Changing a minibinder against a DUF5615 family PIN-like protein

The starting design was a helical minibinder of 65 residues that laid two helices against its target, a DUF5615 family PIN-like protein from Chloroflexota. All structures and outcomes here were computed, so they are plausible predictions that no experiment has checked.

Target sequence: MANPRLHLDADVSFRTLQRMSVERGHDVTRTPCEWMPFDASDEQQLLQASARGRCILTCNIGDFMRLVQIYPAHGGIVLARQNDWTLSGLIAAVDNLLTQTTAEEWPGQVRWLNDWREHTRSTSARG

Starting binder sequence: MKSSEKEKEIEKLWQKLIKKMEKSDSDKLSKAFKAFNKFVKYAKSNKDPDEAIKALKKAIKILEQ

The predicted pose of the binder on its target:
């Protein structure tokens, strides 16, 4: 069973997510990187991440769902609503996703990041 | 239903799905994606418009519950 590999969509909020995930020992890339230019289209991001055996995390639900229609054999997509997440919650959920799944389960799958949200540690306990 | 009519139906259902996804509870989204992924795995929905329509309608129905 291989560990999953994740590519993050070009989004400023994902810079710290990428750094913290790599610090935890995960294989996480982000647009831009050596193989993905700053101005890459959503299509370029999906296809290039897929070709490298990477699933992609994005908050752009509409554009990526349209790409799924065109490219059903993609490398995997996990979707999120940006407004659902604090940065710390996002880092924890991605950590859970990467520790609890295998690379083999992602091809062709579209999944929801909240499936890996930590429960009951909610903001109500923090006041 | 003609092939061009099925393509228009798929586009209509796709837009409806996206709108529902933006408003639905996380539990419903999880179930909808699991149903959708299962249909893609078996039906190769991009090559069979009837199966694509079925998968989209099922996912939308889950989100409407």
């Amino acid at each position: 069973m291989a560990n999953p590999r994740l590519h993050l969509d070009a989004d400023v909020s994902f810079r710290t997510l990428q750094r913290m995930s790599v610090e935890r020992g995960h294989d996480v890339t982000r647009t831009p990187c050596e193989w993905m230019p700053f101005d890459a289209s959503d299509e370029q991001q999906l296809l290039q991440a897929s070709a490298r055996g990477r699933c992609i995390l994005t908050c752009n639900i509409g554009d990526f769902m349209r790409l799924v229609q065109i490219y059903p054999a993609h490398g995997g997509i996990v979707l999120a609503r940006q407004n659902d997440w604090t940065l710390s919650g996002l880092i924890a959920a991605v950590d859970n996703l990467l520790t609890q799944t295998t690379a083999e389960e992602w091809p062709g799958q579209v999944r929801w990041l909240n499936d890996w949200r930590e429960h009951t540690r909610s903001t109500s306990a923090r006041g | 239903m003609k092939s061009s009519e099925k393509e228009k139906e798929i586009e209509k259902l796709w837009q409806k799905l996206i709108k529902k996804m933006e408003k639905s509870d996380s539990d419903k989204l999880s179930k909808a994606f699991k149903a959708f992924n299962k249909f893609v795995k078996y039906a190769k929905s991009n090559k069979d418009p009837d199966e694509a329509i079925k998968a989209l309608k099922k996912a939308i129905k889950i989100l409407e519950q």

On the binder's first helix, W14, I18 and M21 gathered around target M65, and the backbone leading into the next loop hydrogen-bonded to target R81. On the second helix, L29 and F33 lay against target W112, F33 also reached L79 and V110, and F36 met V68. Binder S26, S30 and N37 added hydrogen bonds. Below, residues numbered up to 46 are the binder's, and higher numbers are the target's. Each mutant was built on the baseline, meaning the best design so far, and compared with it.

The first mutant combined E22R and K23I at the end of the first helix, where the backbone of E22 bonded to target R81 and K23 grazed it. The pair was predicted to be severely damaging, and the binder had no reliable placement. An arginine near R81 may have been repelled, though the two changes could not be separated.

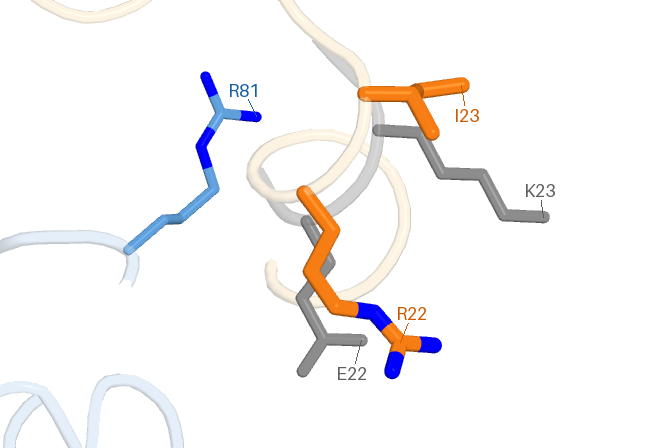
E22R and K23I near target R81, with old side chains in gray, new ones in orange and target residues in blue. Only one of the repeated predictions is pictured each time, with dashes for its possible hydrogen bonds; the text goes by what most predictions agree on, which may be fewer bonds.

S26I and S30Y replaced two serines on the second helix. S26 had hydrogen-bonded to target W112 and N114, and S30 to D115. Computed binding went down sharply, leaving no trustworthy contacts to inspect. Bulky side chains probably fitted poorly where small hydroxyl groups had sat.

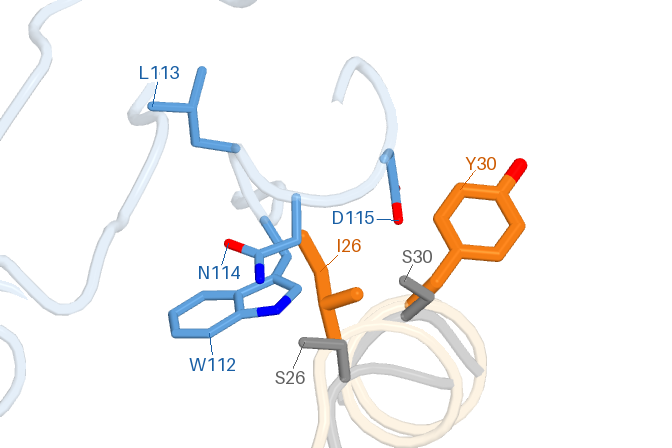
S26I and S30Y beside target W112, N114 and D115.

Next came E22Y, K23Q and L29F, changing two neighbours of target R81 and the leucine resting on W112. This mutant was expected to hurt badly. Its position on the target was uncertain, so crowding by the new rings was only a possible explanation.

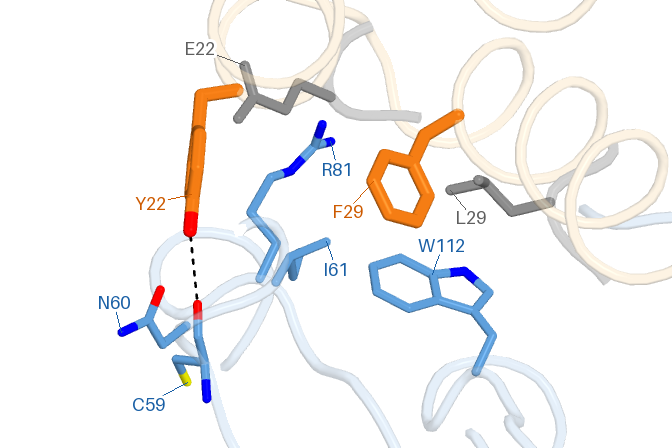
E22Y and L29F with target I61, R81 and W112.

L29K and S30E put charges where leucine had covered target W112 and serine had bonded to D115. The prediction was strongly damaging, with no dependable binding arrangement. Lysine may have been a poor partner for the ring here, and glutamate may have repelled D115.

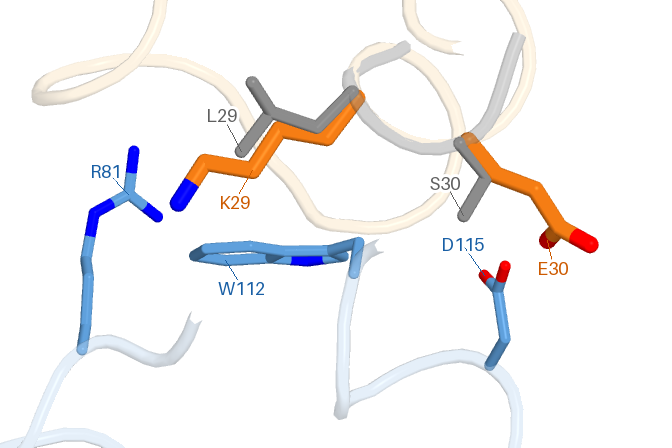
L29K and S30E with target R81, W112 and D115.

M21F altered a first-helix contact with target M65, while N46M changed a loop residue with no steady partner. Computed binding went down. F21 kept the M65 contact and the backbone bond to R81, and M46 stayed off the interface, but binder W14 lost its packing against M65. The rigid ring may have disturbed that cluster.

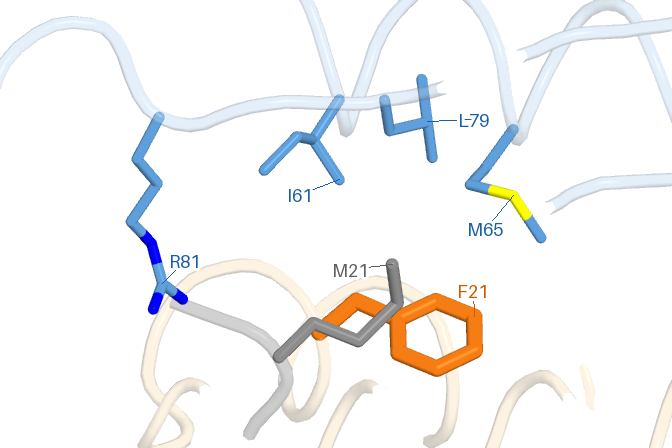
M21F among target I61, M65, L79 and R81.

E22R was then paired with S26D, at positions that had bonded to target R81 and to W112 and N114, respectively. Together they were expected to hurt. D26 kept its bond to N114 and formed salt bridges with R81 and R117, but sat near the negative D84, while R22 only brushed G62 and R81. Repulsion and lost hydrogen bonds may have outweighed the new charge pairs.

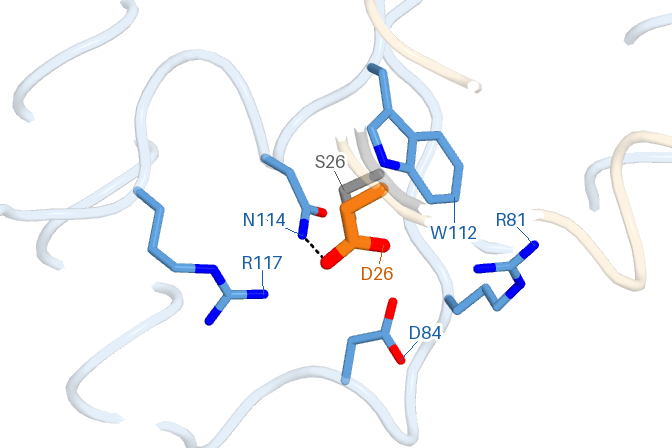
S26D with target R81, D84, N114 and R117.

I18R and S30A changed the isoleucine lying across target G62, M65 and R66 and the serine bonded to D115. Computed binding fell steeply, and no convincing complex emerged. Arginine probably suited neither the nonpolar M65 nor the positive R66, and alanine had no hydroxyl to offer D115.

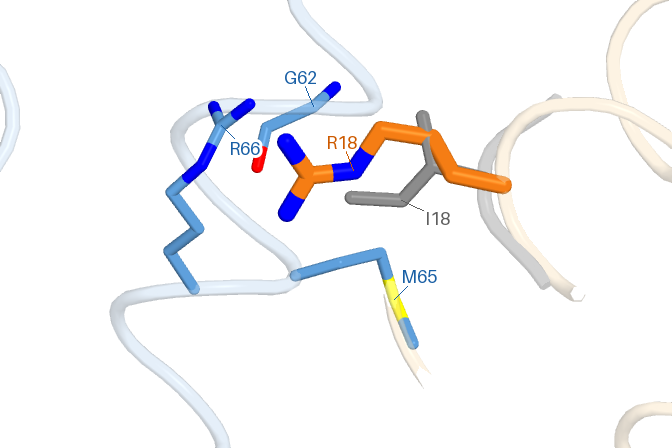
I18R facing target G62, M65 and R66.

Another mutant carried I18Q, F36Y and N37T. I18 had lain against the target's M65 helix, F36 had touched V68, and N37 had bonded to Q109 and the backbone of V110. The trio was predicted to be highly damaging. The binder could not be placed with confidence, perhaps because two nonpolar contacts became more polar and threonine lacked asparagine's reach.

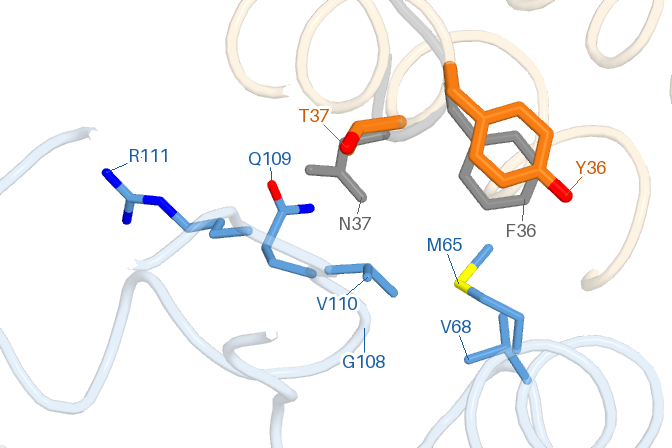
F36Y and N37T near target V68, Q109 and V110.

L29M and V40H both lay on the second helix, where L29 rested on target W112 and V40 scarcely reached G108. Computed binding went up, and this mutant became the baseline. M29 stayed on W112 and H40 reached P72, although binder W14 lost its bond to the M65 backbone. The gain may have come from the wider footprint, methionine's flexible fit, or both.

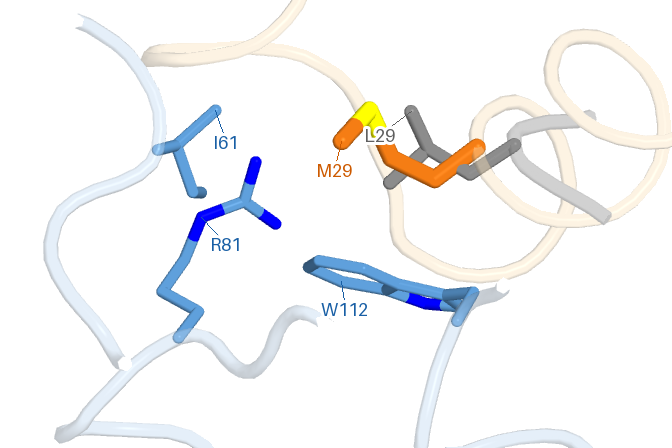
L29M with target I61, R81 and W112.

E22R was next combined with F33Y. In this baseline E22 lightly touched target G62 and R81, while F33 nestled among M65, L79, V110 and W112. The changes were expected to hurt greatly, and the binding geometry was unresolved. Burying tyrosine's hydroxyl could have been costly, but E22R had also appeared in earlier losses.

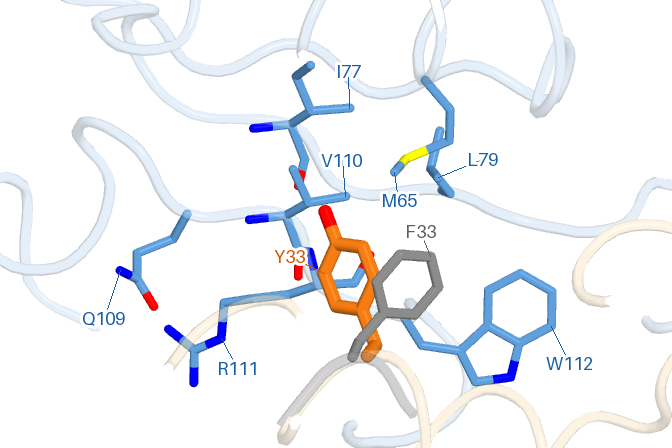
F33Y among target M65, L79, V110 and W112.

Q15I and F33L changed a first-helix glutamine that grazed target R66 and the phenylalanine in that same nonpolar patch. The pair was predicted to be advantageous and was carried forward. L33 lay against V110, R111 and W112, while I15 had no steady partner. Binder S26 traded its bond to N114 for one to R81, and binder E11 lost a salt bridge to R66. The smaller leucine may have let the helix settle better.

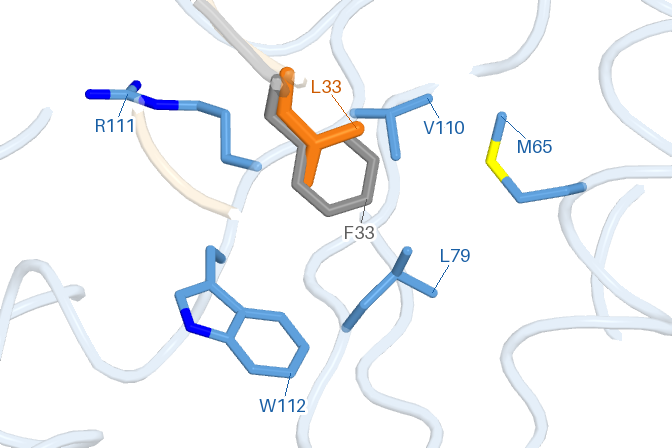
F33L with target L79, V110, R111 and W112.

I18F, M21K and E22D reworked the first helix. I18 had covered target G62, M65 and R66, M21 had touched I61 and M65, and E22 had met G62. Computed binding dropped a long way, and the model settled on no clear arrangement. A lysine charge in the nonpolar cluster was one likely cost, and the larger ring at 18 another.

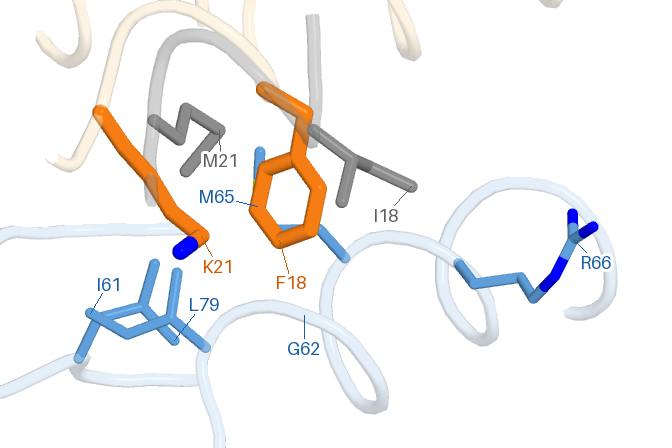
I18F and M21K against target I61, G62, M65 and R66.

M21Q and K23L replaced the methionine on target I61 and M65 and the lysine at the fringe of R81. They were predicted to be very damaging, with no credible placement. Glutamine is close to methionine in size, so its polarity was a plausible cause, although K23L may have contributed.

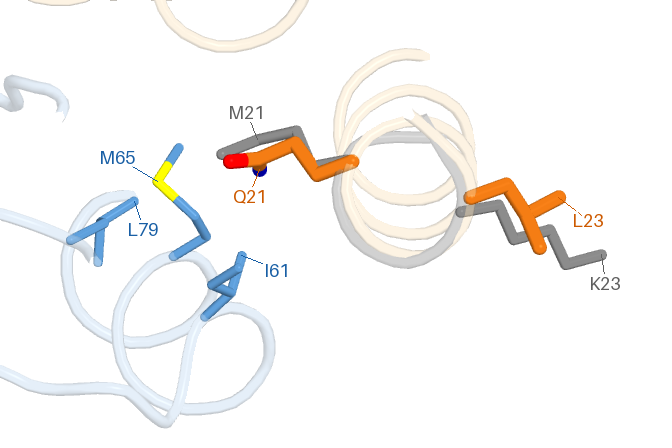
M21Q and K23L with target I61, M65 and L79.

W14Y changed the ring lying on target M65, V68 and Q69, and S24A changed a loop residue whose backbone bonded to R81. This mutant was expected to help and became the baseline. Y14 gave up V68 but kept the other contacts and hydrogen-bonded to the M65 backbone, which may explain the gain. A24 preserved the R81 bond, which needed no side-chain hydroxyl.

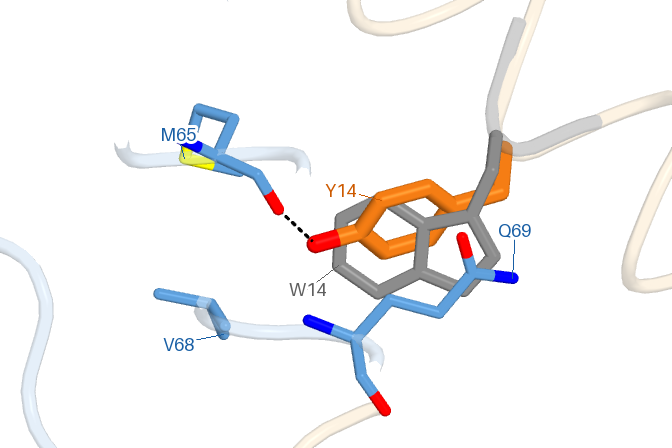
W14Y beside target M65, V68 and Q69.

E22P, S30Q and L33S came together. E22 now touched target G62 and formed a salt bridge with R66, S30 bonded to D115, and L33 covered L79 and V110 through W112. Computed binding went far down, and the new contacts could not be trusted. Proline may have distorted the first helix, while serine probably left the nonpolar patch poorly covered.

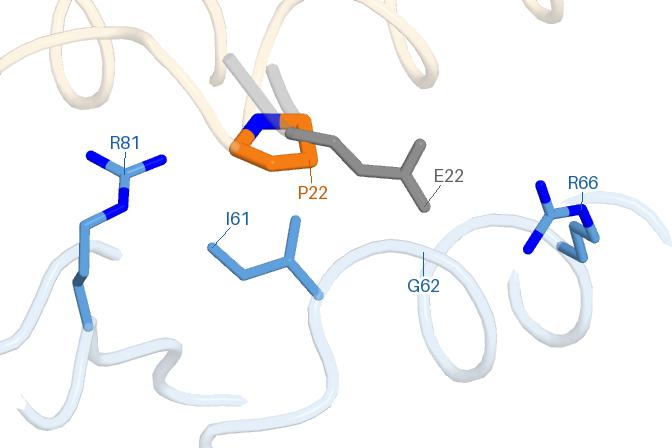
E22P near target G62, R66 and R81.

Y14D and E22D placed aspartates where tyrosine had lain on target M65 and Q69 and glutamate had reached G62 and R66. The combination was predicted to be damaging. D14 bonded to Q69 but lost M65, and D22 merely skimmed R81. Binder E11 lost a bond to Q69, and binder S26 switched from R81 to W112 and N114. Both aspartates were probably too short to replace the old contacts.

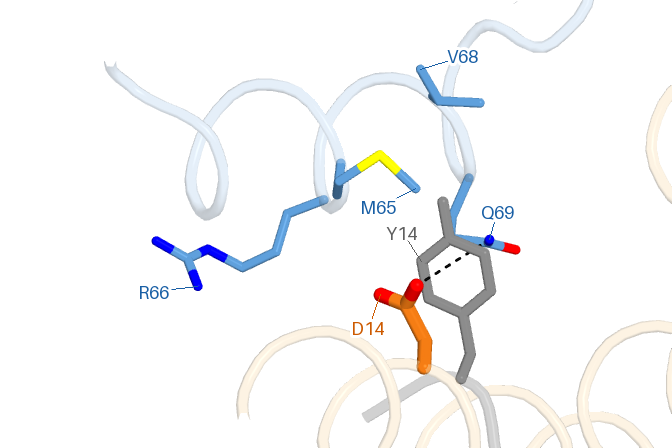
Y14D with target M65, R66, V68 and Q69.

I15E, H40T and K44I spanned both helices. Neither I15 nor K44 had a steady partner, whereas H40 lay against target P72 and G108 and bonded to their backbones. Computed binding rose, and all three changes were kept. E15 formed a salt bridge with R66, T40 held on to G108, and I44 covered P72 and A73, while binder I18 regained contact with G62. Recruiting two idle positions probably helped, though no change was tested alone.

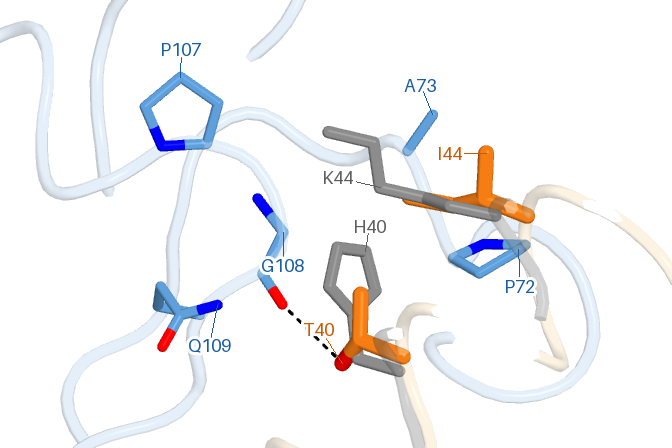
H40T and K44I beside target P72, A73 and G108.

M21E and D25H changed the methionine on target M65 and a loop aspartate just within reach of R81. They were expected to hurt severely, and the binder had no well-defined position. As with lysine and glutamine, a polar group at 21 probably suited the nonpolar surface poorly.

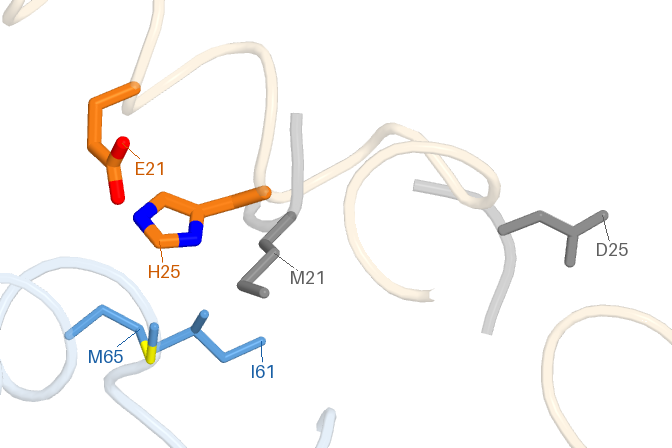
M21E and D25H with target I61 and M65.

L17M, S30T and F39Y changed two helix residues without steady contacts and the serine that touched target W112 and bonded to D115. They were predicted to be tolerated, with computed binding about level, so the baseline stayed. T30 kept the D115 bond, while M17 and Y39 only grazed M65 and Q69, respectively. Binder Y14 gained a bond to the Q69 backbone and binder T40 lost its bond to G108, shifts that may have cancelled out.

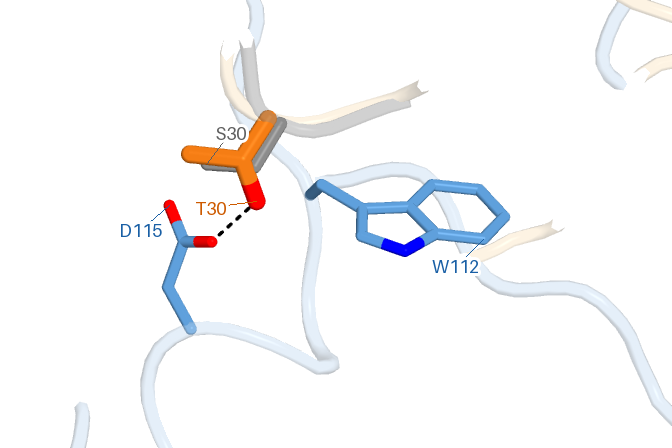
S30T next to target W112 and D115.

The best design therefore carried W14Y, Q15E, S24A, L29M, F33L, V40T and K44I relative to the start. Its computed binding was far better, and its interface was modelled with confidence.

Final binder sequence: MKSSEKEKEIEKLYEKLIKKMEKADSDKMSKALKAFNKFTKYAISNKDPDEAIKALKKAIKILEQ

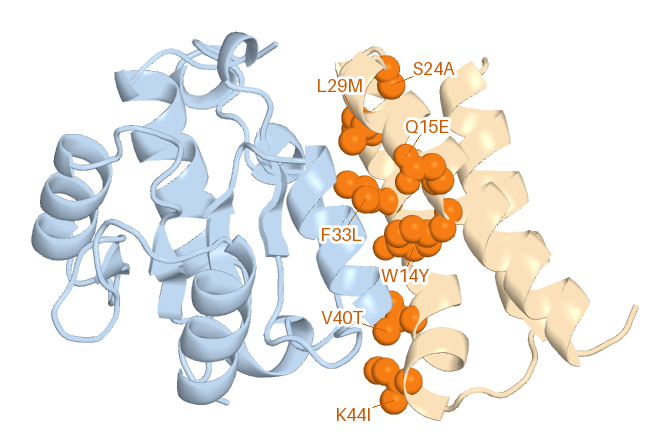
The final complex, with the target in pale blue, the binder in pale orange and side chains that differ from the start as orange spheres.

Overall, the predictions favored nonpolar cover over two neighbouring target surfaces, though every mutant combined changes and the preferences at single positions remain inferences. Around target M65, they favored an aromatic residue at binder position 14, isoleucine at 18, methionine at 21 and phenylalanine at 36. Over target L79, V110 and W112, they favored moderately sized nonpolar side chains, with methionine at 29 and leucine at 33.

Around that core, they favored small hydroxyl-bearing residues, serine at 26 and serine or threonine at 30, along with asparagine at 37 for target Q109 and V110 and a binder backbone able to bond to R81. At the edges, the best design offered glutamate at 15 to target R66, threonine at 40 to G108, and isoleucine at 44 to P72 and A73.

The predictions argued against polar or charged side chains at binder positions 18 and 21, lysine at 29, hydroxyl groups at 33, and added bulk at 21, 26 or 29. Anything larger than threonine at 30 also accompanied a loss, as did every replacement of E22. New salt bridges alone did not ensure better computed binding, and the gains came in mutants that kept the nonpolar core covered.